# Shaping a nanobody interface against YbeY

The starting design is a 114-residue nanobody (VHH) that has no reliable modelled position on its target, the endoribonuclease YbeY from the Patescibacteria group. All structures and binding effects described here are computed, not measured.

Target sequence: MISIEVMNLTKQKIAEKDVMLTIKKIIKKLRQKKGFSFLKTVDLSIAFIGEGEMKKINKKYRKINKPTDELSFLLSKTKTKLSGEILLCPTIINQKNYSLLTTHYSLKLNYLLAHAFLHLCGFDHKTNKQYKVMEKIAKKLY

Starting nanobody: DVQLQESGGGLVQAGGSLRLSCAASGSIFDFVMLGWWRQAPGKEREFVARIIGGTLIRLADSVKGRFTISIDSAENTLALQMNRLKPEDTAVYYCFADRGEEYWGQGTQVTVSS

Here is the predicted structure of the unmutated complex.
């Protein structure tokens, strides 16, 4: 069972239906892979928030007094269930390049959704090896 | 170090209400996330409600329309107002707080009789 909530708490226009479709596609693709049985039930919230609110949250969570493009919070991970939150800041996303072939906002957003969700799944990029594994998987998801 | 203490649990008849409170040893506004989880006997601990950044509220589908999560700034507490309680709401309710480190309370028993 996949339960997704998408909220836009900014004044910017966000294609919430497209976000919903993209994250569902990502989850369904990951479910088919070995080692992802914990995605049998997924409960996920995605919220778009302003720069000021993101800055406040990032200061409390990472002790960095700056807004960021994305924060994710794992609420629960069991053998069969993943629950978490993804916060996105459209203003910061618009400013970043992400080393993509395009600066089109929707492609940058899809990139971030894949990476944020993999991070919730327990993927990390502390080493070059971990980064390469995460990037390889992420490119297949969108 | 942060300590969380729940209160307000007890026995109530179906259809009744309870208000849970969670007191923190420091300022409750220092936490990025505050929430409630519950665990019934023989079941996995499950999400009930949380607040992120003091404003972003989410409730589990099973409690939407019946439960309300809030922060009481005057009392420095996290609260869970539980209305129209059902026997399936019977569980130990745990307060949760996160500020880069996770903290759990000891839990308070809620028992809903039919």
């Amino acid at each position: 069972m996949i339960s997704i909530e998408v909220m836009n708490l900014t004044k910017q226009k966000i294609a919430e239906k497209d976000v919903m479709l993209t994250i569902k596609k990502i989850i369904k693709k990951l479910r088919q892979k070995k080692g992802f049985s914990f995605l049998k039930t997924v409960d996920l919230s995605i919220a778009f928030i302003g720069e000021g609110e993101m800055k406040k949250i990032n200061k409390k969570y990472r002790k960095i007094n700056k807004p960021t493009d994305e924060l994710s919070f794992l609420l629960s991970k069991t053998k069969t269930k993943l629950s978490g939150e993804i916060l996105l800041c459209p203003t910061i996303i618009n400013q970043k390049n992400y080393s993509l072939l395009t600066t089109h906002y929707s492609l940058k957003l899809n990139y971030l959704l894949a990476h944020a969700f993999l991070h919730l799944c327990g993927f990390d990029h502390k080493t070059n090896k971990q980064y390469k594994v995460m990037e390889k998987i992420a490119k297949k998801l969108y | 170090d942060v300590q969380l203490q729940e209160s307000g649990g007890g026995l109530v008849q179906a259809g009744g209400s309870l208000r849970l409170s969670c007191a923190a040893s420091g300022s409750i506004f220092d936490f990025v996330m505050l929430g409630w989880w519950r665990q019934a006997p023989g079941k996995e601990r499950e999400f009930v409600a949380r607040i992120i950044g003091g404003t972003l509220i989410r409730l589990a589908d099973s409690v939407k329309g019946r439960f309300t999560i809030s922060i009481d700034s005057a009392e420095n507490t996290l609260a869970l107002q539980m209305n129209r309680l059902k026997p399936e709401d019977t569980a130990v309710y745990y307060c949760f707080a996160d500020r880069g480190e996770e903290y759990w309370g000891q839990g308070t028993q809620v028992t809903v009789s039919s």

Residues are numbered sequentially along each chain, without an antibody numbering scheme, and CDR1, CDR2 and CDR3 are the nanobody's variable loops. Each variant carries one or more swaps in the binder and is compared with the parent, meaning the best design so far.

## The loops and the target's strands

The p.Gly100Trp variant shows reduced predicted binding to the target. It puts the largest side chain at a CDR3 position that had none. Neither form settles into a dependable pose, so there are no contacts to explain the drop.

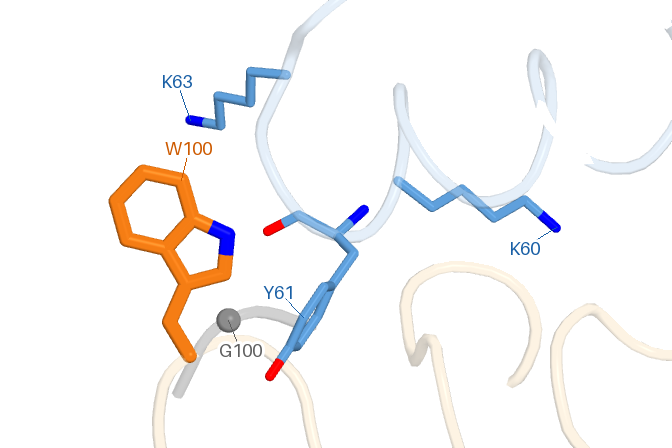
The p.Gly100Trp swap with target Lys60, Tyr61 and Lys63, showing the old residue in gray, the new one in orange and the target's residues in blue. Each close-up shows one of several predicted models, with close polar atoms joined by dashes; the text follows the consensus of the predictions, so the two can differ.

As a result of p.Val32Leu + p.Arg58Lys, computed affinity decreases. The first swap lengthens a hydrophobic CDR1 side chain, and the second changes the shape of a positive one in CDR2. The pose remains uncertain and neither swap can be singled out. The starting design stays the parent.

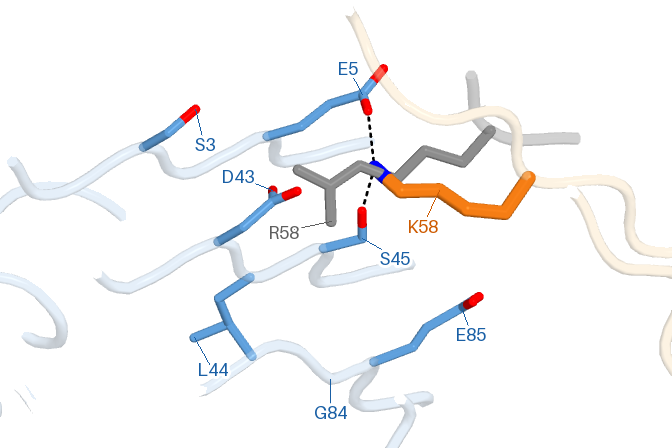
The p.Arg58Lys swap, with target residues including Glu5, Ser45 and Glu85.

The p.Leu56Ile + p.Gly100Lys form of the binder is predicted to grip the target more tightly, and it becomes the parent. A credible pose now emerges, with binder Ile56 against target Ile49 and Leu87, two hydrophobic strand residues. Binder Lys100 finds no lasting partner. Isoleucine branches closer to the backbone than leucine and may fit this patch better, though either swap could be responsible.

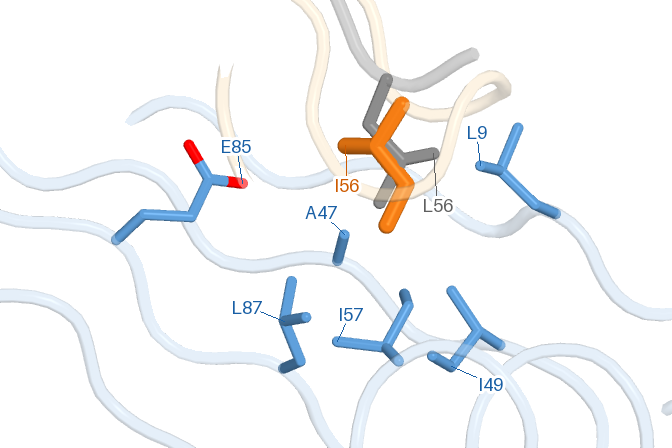
The p.Leu56Ile swap, with target residues including Leu9, Ala47, Ile49 and Leu87.

In the modelling, p.Phe31Thr + p.Arg50Gln appears to compromise binding severely. In the parent, binder Phe31 only grazes target Lys60, while binder Arg50 lies against target Leu75 and forms a salt bridge with target Glu85. The variant has no well-defined pose. Neutral glutamine cannot replace that charge pair, which is a plausible cause, although the CDR1 swap may contribute.

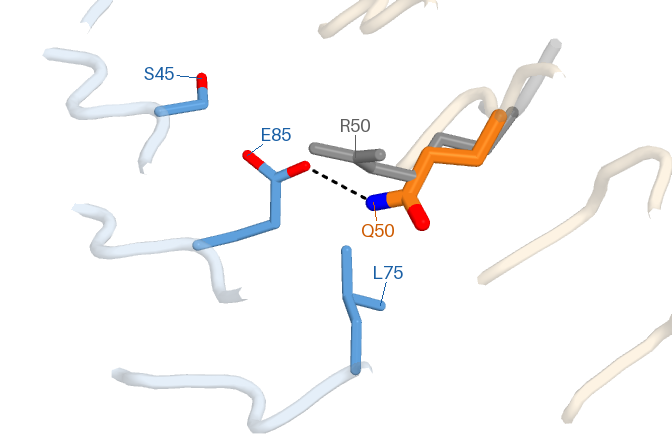
The p.Arg50Gln swap with target Ser45, Leu75 and Glu85.

With p.Gly54Glu + p.Thr55Asn + p.Asp98Met, predicted affinity toward the target is gained, and all three swaps pass into the parent. Binder Met98 rests on target Phe73, where aspartate had no steady contact. Binder position 55 gives up its hydrogen bond and packing with target Glu53, which the new Asn55 and Glu54 merely brush.

Nearby, binder Ile52 gains contact with target Leu87, and binder Arg50 shifts its packing from target Leu75 to Glu85. Covering an aromatic ring with flexible, nonpolar methionine may outweigh the lost hydrogen bond, but no variant tests that alone.

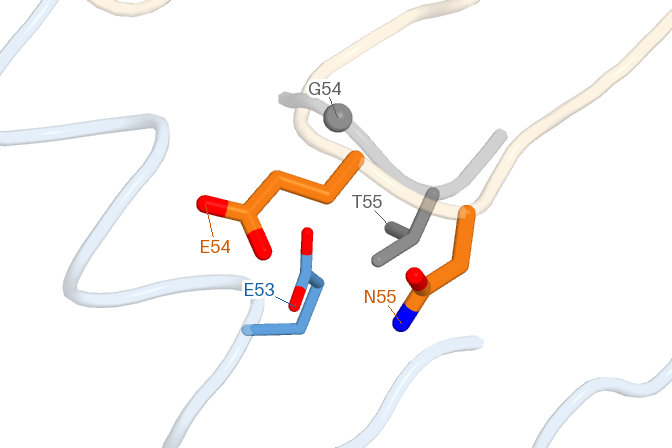
The p.Gly54Glu and p.Thr55Asn swaps with target Glu53.

## Around the target's helix and Phe73

The p.Val32Ile variant shows weaker binding in the model. Both side chains sit against target Lys60 and Tyr61 on the helix and Phe73 on a strand, so the contacts do not explain the loss. The site may simply have little room for an extra carbon.

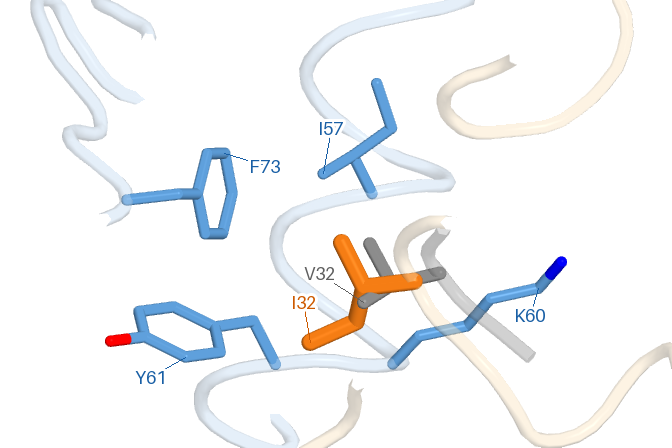
The p.Val32Ile swap with target Ile57, Lys60, Tyr61 and Phe73.

As a result of p.Phe29Leu + p.Ile52Tyr, expected affinity falls sharply. The parent's Phe29 makes a backbone hydrogen bond to target Lys60, and its Ile52 nestles among target Ile57, Phe73, Glu85 and Leu87. The variant can no longer be placed reliably. Since leucine retains the same backbone, crowding by the bulky tyrosine seems the likelier cause, though the two are not separated.

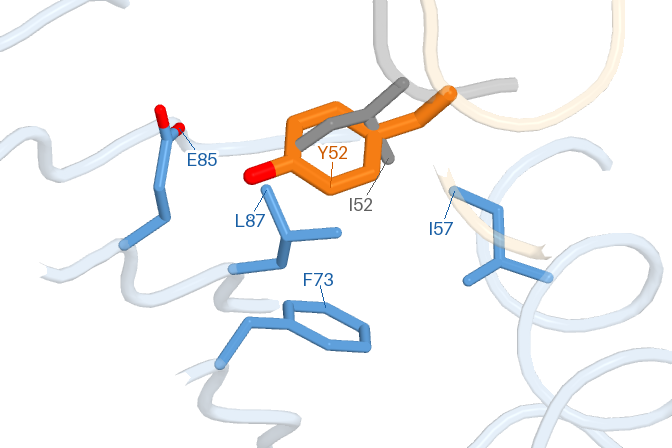
The p.Ile52Tyr swap with target Ile57, Phe73, Glu85 and Leu87.

The p.Val32Thr form is predicted to hold the target less tightly. Threonine keeps valine's contacts with target Tyr61 and Phe73 but loses the one with Lys60. It has nearly the same shape, with a hydroxyl replacing a methyl. Together with the isoleucine result, this suggests that binder position 32 needs to be both small and nonpolar.

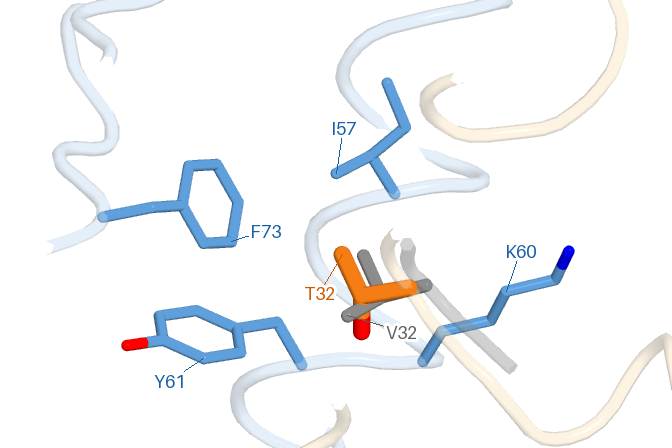
The p.Val32Thr swap with target Ile57, Lys60, Tyr61 and Phe73.

By the calculations, p.Arg99Leu appears to be roughly neutral. Binder Arg99 only skims target Tyr61, whereas leucine leans on target Lys60, and binder Phe31 gains a backbone hydrogen bond to that lysine. These added contacts bring no clear predicted benefit, and the parent keeps its arginine.

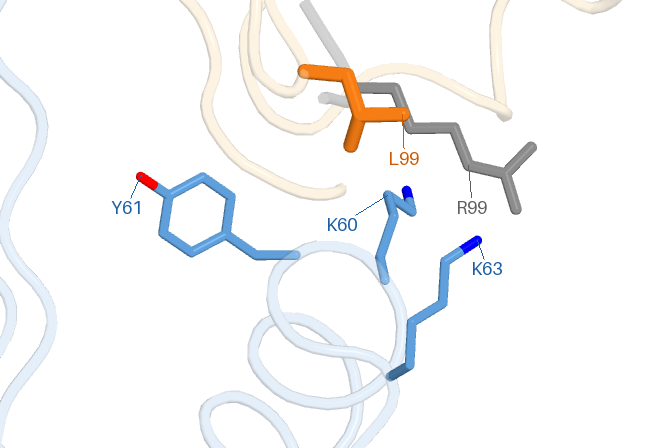
The p.Arg99Leu swap with target Lys60, Tyr61 and Lys63.

With p.Ile28Leu + p.Phe29Asp + p.Phe31Leu, modelled affinity is neither clearly gained nor lost, and the parent stands. Binder position 28 still lacks a steady partner, position 31 still grazes target Lys60, and position 29 loses its backbone hydrogen bond to that lysine.

Elsewhere, binder Lys100 settles against target Tyr61. Binder Glu54 gains a backbone hydrogen bond to target Glu53, but their negative charges also come close. Gains and losses may cancel, or these CDR1 side chains may matter little.

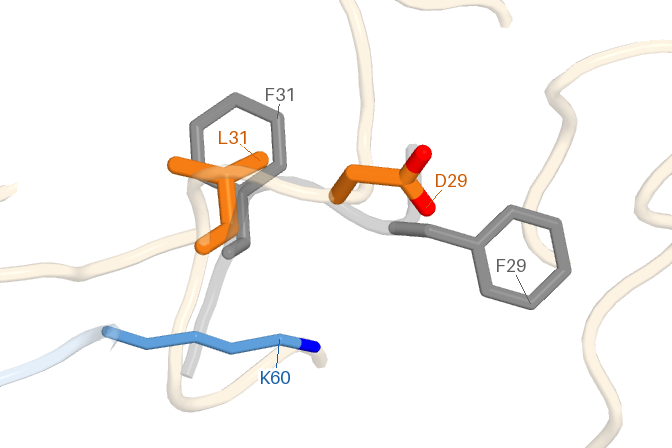
The p.Phe29Asp and p.Phe31Leu swaps with target Lys60.

## Between the helix and the strands

The p.Phe31Tyr + p.Gly53Ala + p.Arg99Tyr variant shows greatly reduced predicted binding. Neither tyrosine makes more than glancing contact. Binder Ala53 presses on target Ile57, which glycine hardly reached, while binder Ile56 loses target Leu87. The added methyl might nudge CDR2 out of place, but the tyrosines could share the blame.

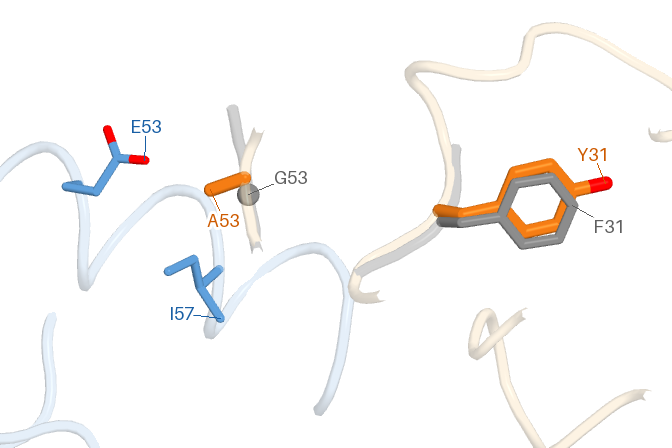
The p.Gly53Ala and p.Phe31Tyr swaps with target Glu53 and Ile57.

As a result of p.Ile52Val + p.Gly53Leu + p.Ile56Thr, computed affinity drops steeply. In the parent, both isoleucines touch target Leu87, with Ile52 also reaching target Ile57, Phe73 and Glu85, and Ile56 reaching target Leu9 and Ile49. The variant has no trustworthy pose. Shrinking both, making one polar and adding bulk at position 53 probably spoils the loop's hydrophobic fit.

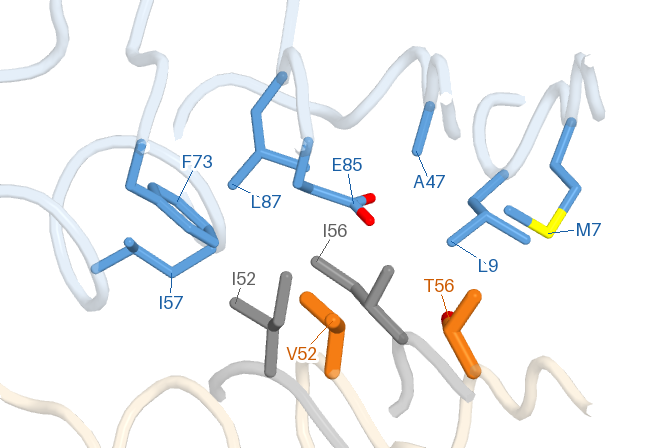
The p.Ile52Val and p.Ile56Thr swaps, with target residues including Leu9, Ile57, Phe73 and Leu87.

## The strand from Phe73 to Leu75 and its neighbors

The p.Glu102Gln form is predicted to grip the target far more tightly, and it becomes the parent. Glutamate at this CDR3 position scarcely meets target Leu74, whereas glutamine hydrogen-bonds to the backbone of target Leu74 and Leu75. Binder Phe96 also comes to rest on target Leu75.

This time a single swap earns the credit. The likely reason is that glutamine's amide can donate hydrogen bonds as well as accept them, and it avoids holding a charge against the target's backbone.

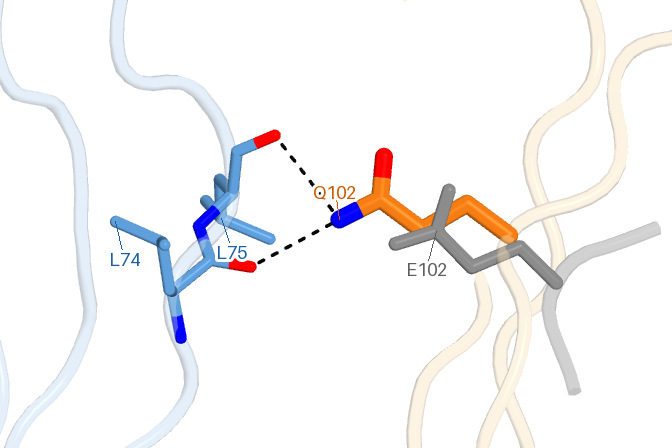
The p.Glu102Gln swap with target Leu74 and Leu75.

In the modelling, p.Met33Ile + p.Arg99Leu appears to boost binding, and both swaps are carried forward. Binder Ile33 keeps methionine's contacts with target Phe73 and Leu75 but drops Glu85. Binder Leu99 lies against target Lys60 and Tyr61, and binder Phe31 again gains its backbone bond to that lysine. Target Ile57 trades binder Ile52 for Val32, and binder Arg50 moves its packing from target Glu85 back to Leu75.

It is tempting to credit Ile33, since the leucine swap alone was neutral. That comparison used a different parent, however, so either swap or their combination could matter.

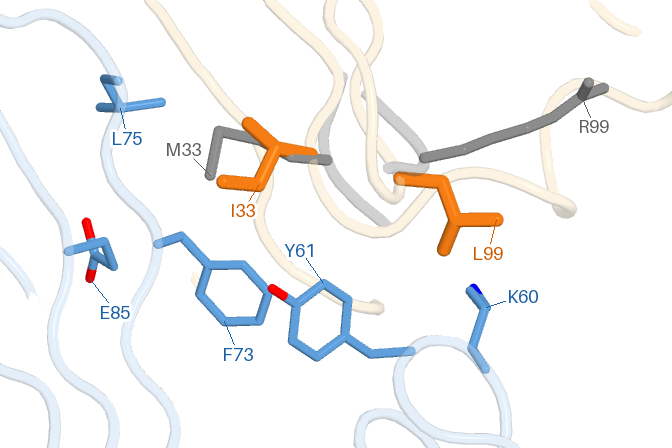
The p.Met33Ile and p.Arg99Leu swaps with target Lys60, Tyr61, Phe73, Leu75 and Glu85.

## Charged and nonpolar patches across the site

With p.Val32Arg + p.Ile57Leu + p.Arg58Lys, much of the predicted affinity is lost, along with any dependable pose. The parent's Val32 sits among target Ile57, Lys60 and Phe73, an unlikely home for a long, positive side chain. The binder's own Ile57 only brushes target Met7.

The parent's Arg58 forms salt bridges with target Glu5 and Glu85, hydrogen-bonds to the backbone of target Ile46, and lies along target Glu5, Met7 and Ser45. Lysine keeps the charge but lacks arginine's broad, flat group for engaging several partners. The swap at either 32 or 58 could plausibly account for the loss.

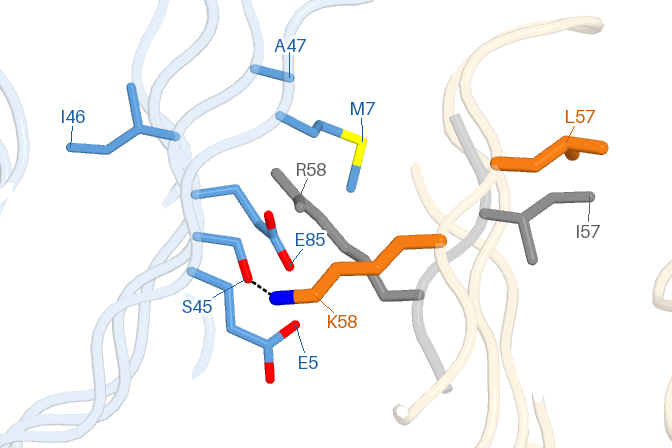
The p.Ile57Leu and p.Arg58Lys swaps, with target residues including Glu5, Met7, Ile46 and Glu85.

The p.Phe31Ser + p.Phe96Leu variant shows reduced computed binding. Binder position 31 loses its backbone hydrogen bond to target Lys60, and position 96 lets go of target Leu75. Binder Val32 and Leu99 also part from target Ile57 and Lys60 respectively, and a salt bridge between binder Glu54 and target Lys56 disappears. One or both aromatic rings may therefore support the surrounding loops.

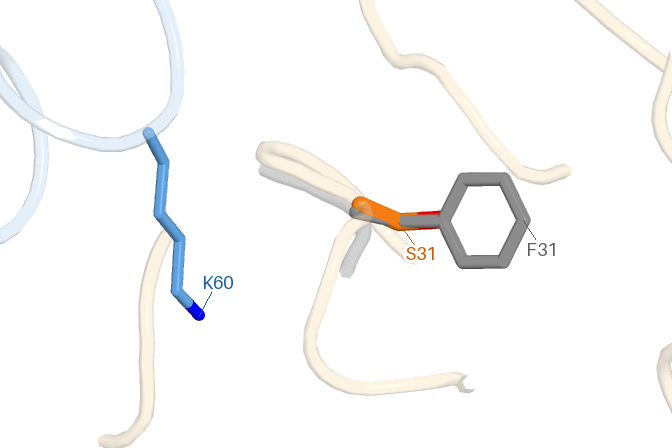
The p.Phe31Ser swap with target Lys60.

As a result of p.Ile56Thr + p.Lys100Met, predicted affinity decreases greatly, and the parent is retained. Binder Ile56 spans target Leu9, Ala47, Ile49 and Leu87, of which threonine keeps only Leu9. Binder Met100 still rests on target Tyr61 but lacks lysine's hydrogen bond to its backbone. Binder Val32 loses target Ile57, and binder Arg50 shifts from target Leu75 to Glu85.

Both variants containing Thr56 fare very poorly, which suggests a need for nonpolar bulk there, although neither isolates the swap.

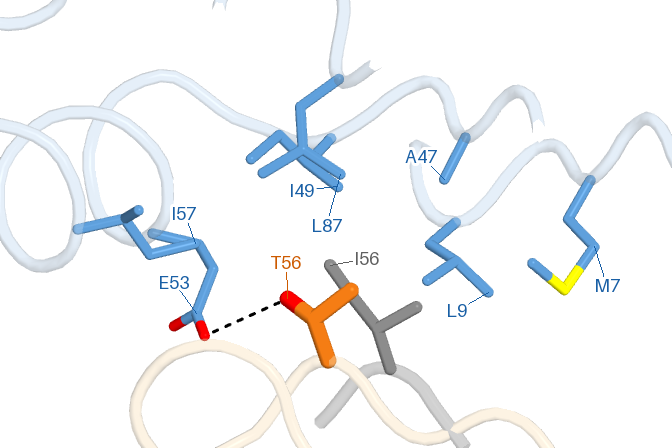
The p.Ile56Thr swap, with target residues including Leu9, Ala47, Ile49 and Leu87.

## The interface as a whole

The best design carries p.Met33Ile + p.Gly54Glu + p.Thr55Asn + p.Leu56Ile + p.Asp98Met + p.Arg99Leu + p.Gly100Lys + p.Glu102Gln. It is predicted to bind far better than the starting design, and its interface is modelled with confidence.

Final nanobody: DVQLQESGGGLVQAGGSLRLSCAASGSIFDFVILGWWRQAPGKEREFVARIIGENIIRLADSVKGRFTISIDSAENTLALQMNRLKPEDTAVYYCFAMLKEQYWGQGTQVTVSS

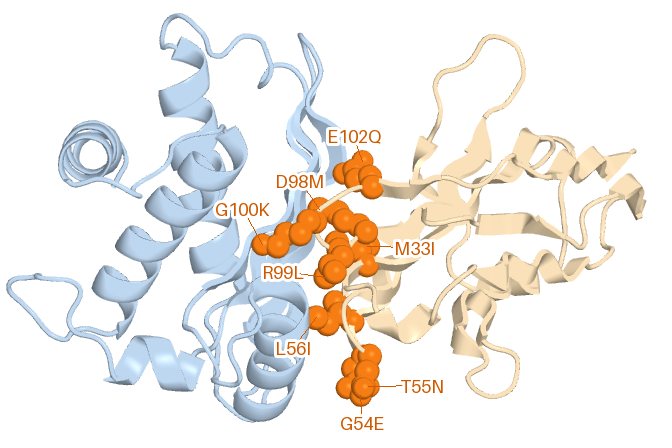
The whole final complex, with the target in pale blue, the binder in pale orange and side chains that differ from the start as orange spheres.

The predictions favor a binder that covers the target's nonpolar surface with closely fitted side chains. Binder Ile52 and Ile56 serve the patch around target Leu87, while binder Ile33, Phe96 and Met98 cover target Phe73 and Leu75. Small, nonpolar Val32 fits between the target's helix and Phe73, and binder Leu99 rests along that helix.

They also favor polar groups matched to specific partners. The clearest case is the neutral amide of binder Gln102, facing the backbone of target Leu74 and Leu75. Binder Arg50 and Arg58 answer the target's Glu85, with Arg58 also reaching target Glu5. Along the helix, binder Glu54 pairs with target Lys56, binder Lys100 bonds to the backbone of target Tyr61, and the CDR1 backbone holds target Lys60.

The predictions disfavor a larger or more polar residue at binder position 32 and a glutamate at 102. On the less direct evidence of combined swaps, they also argue against replacing either arginine, resizing Ile52, enlarging Gly53, putting threonine at 56, or trimming Phe31 and Phe96 together.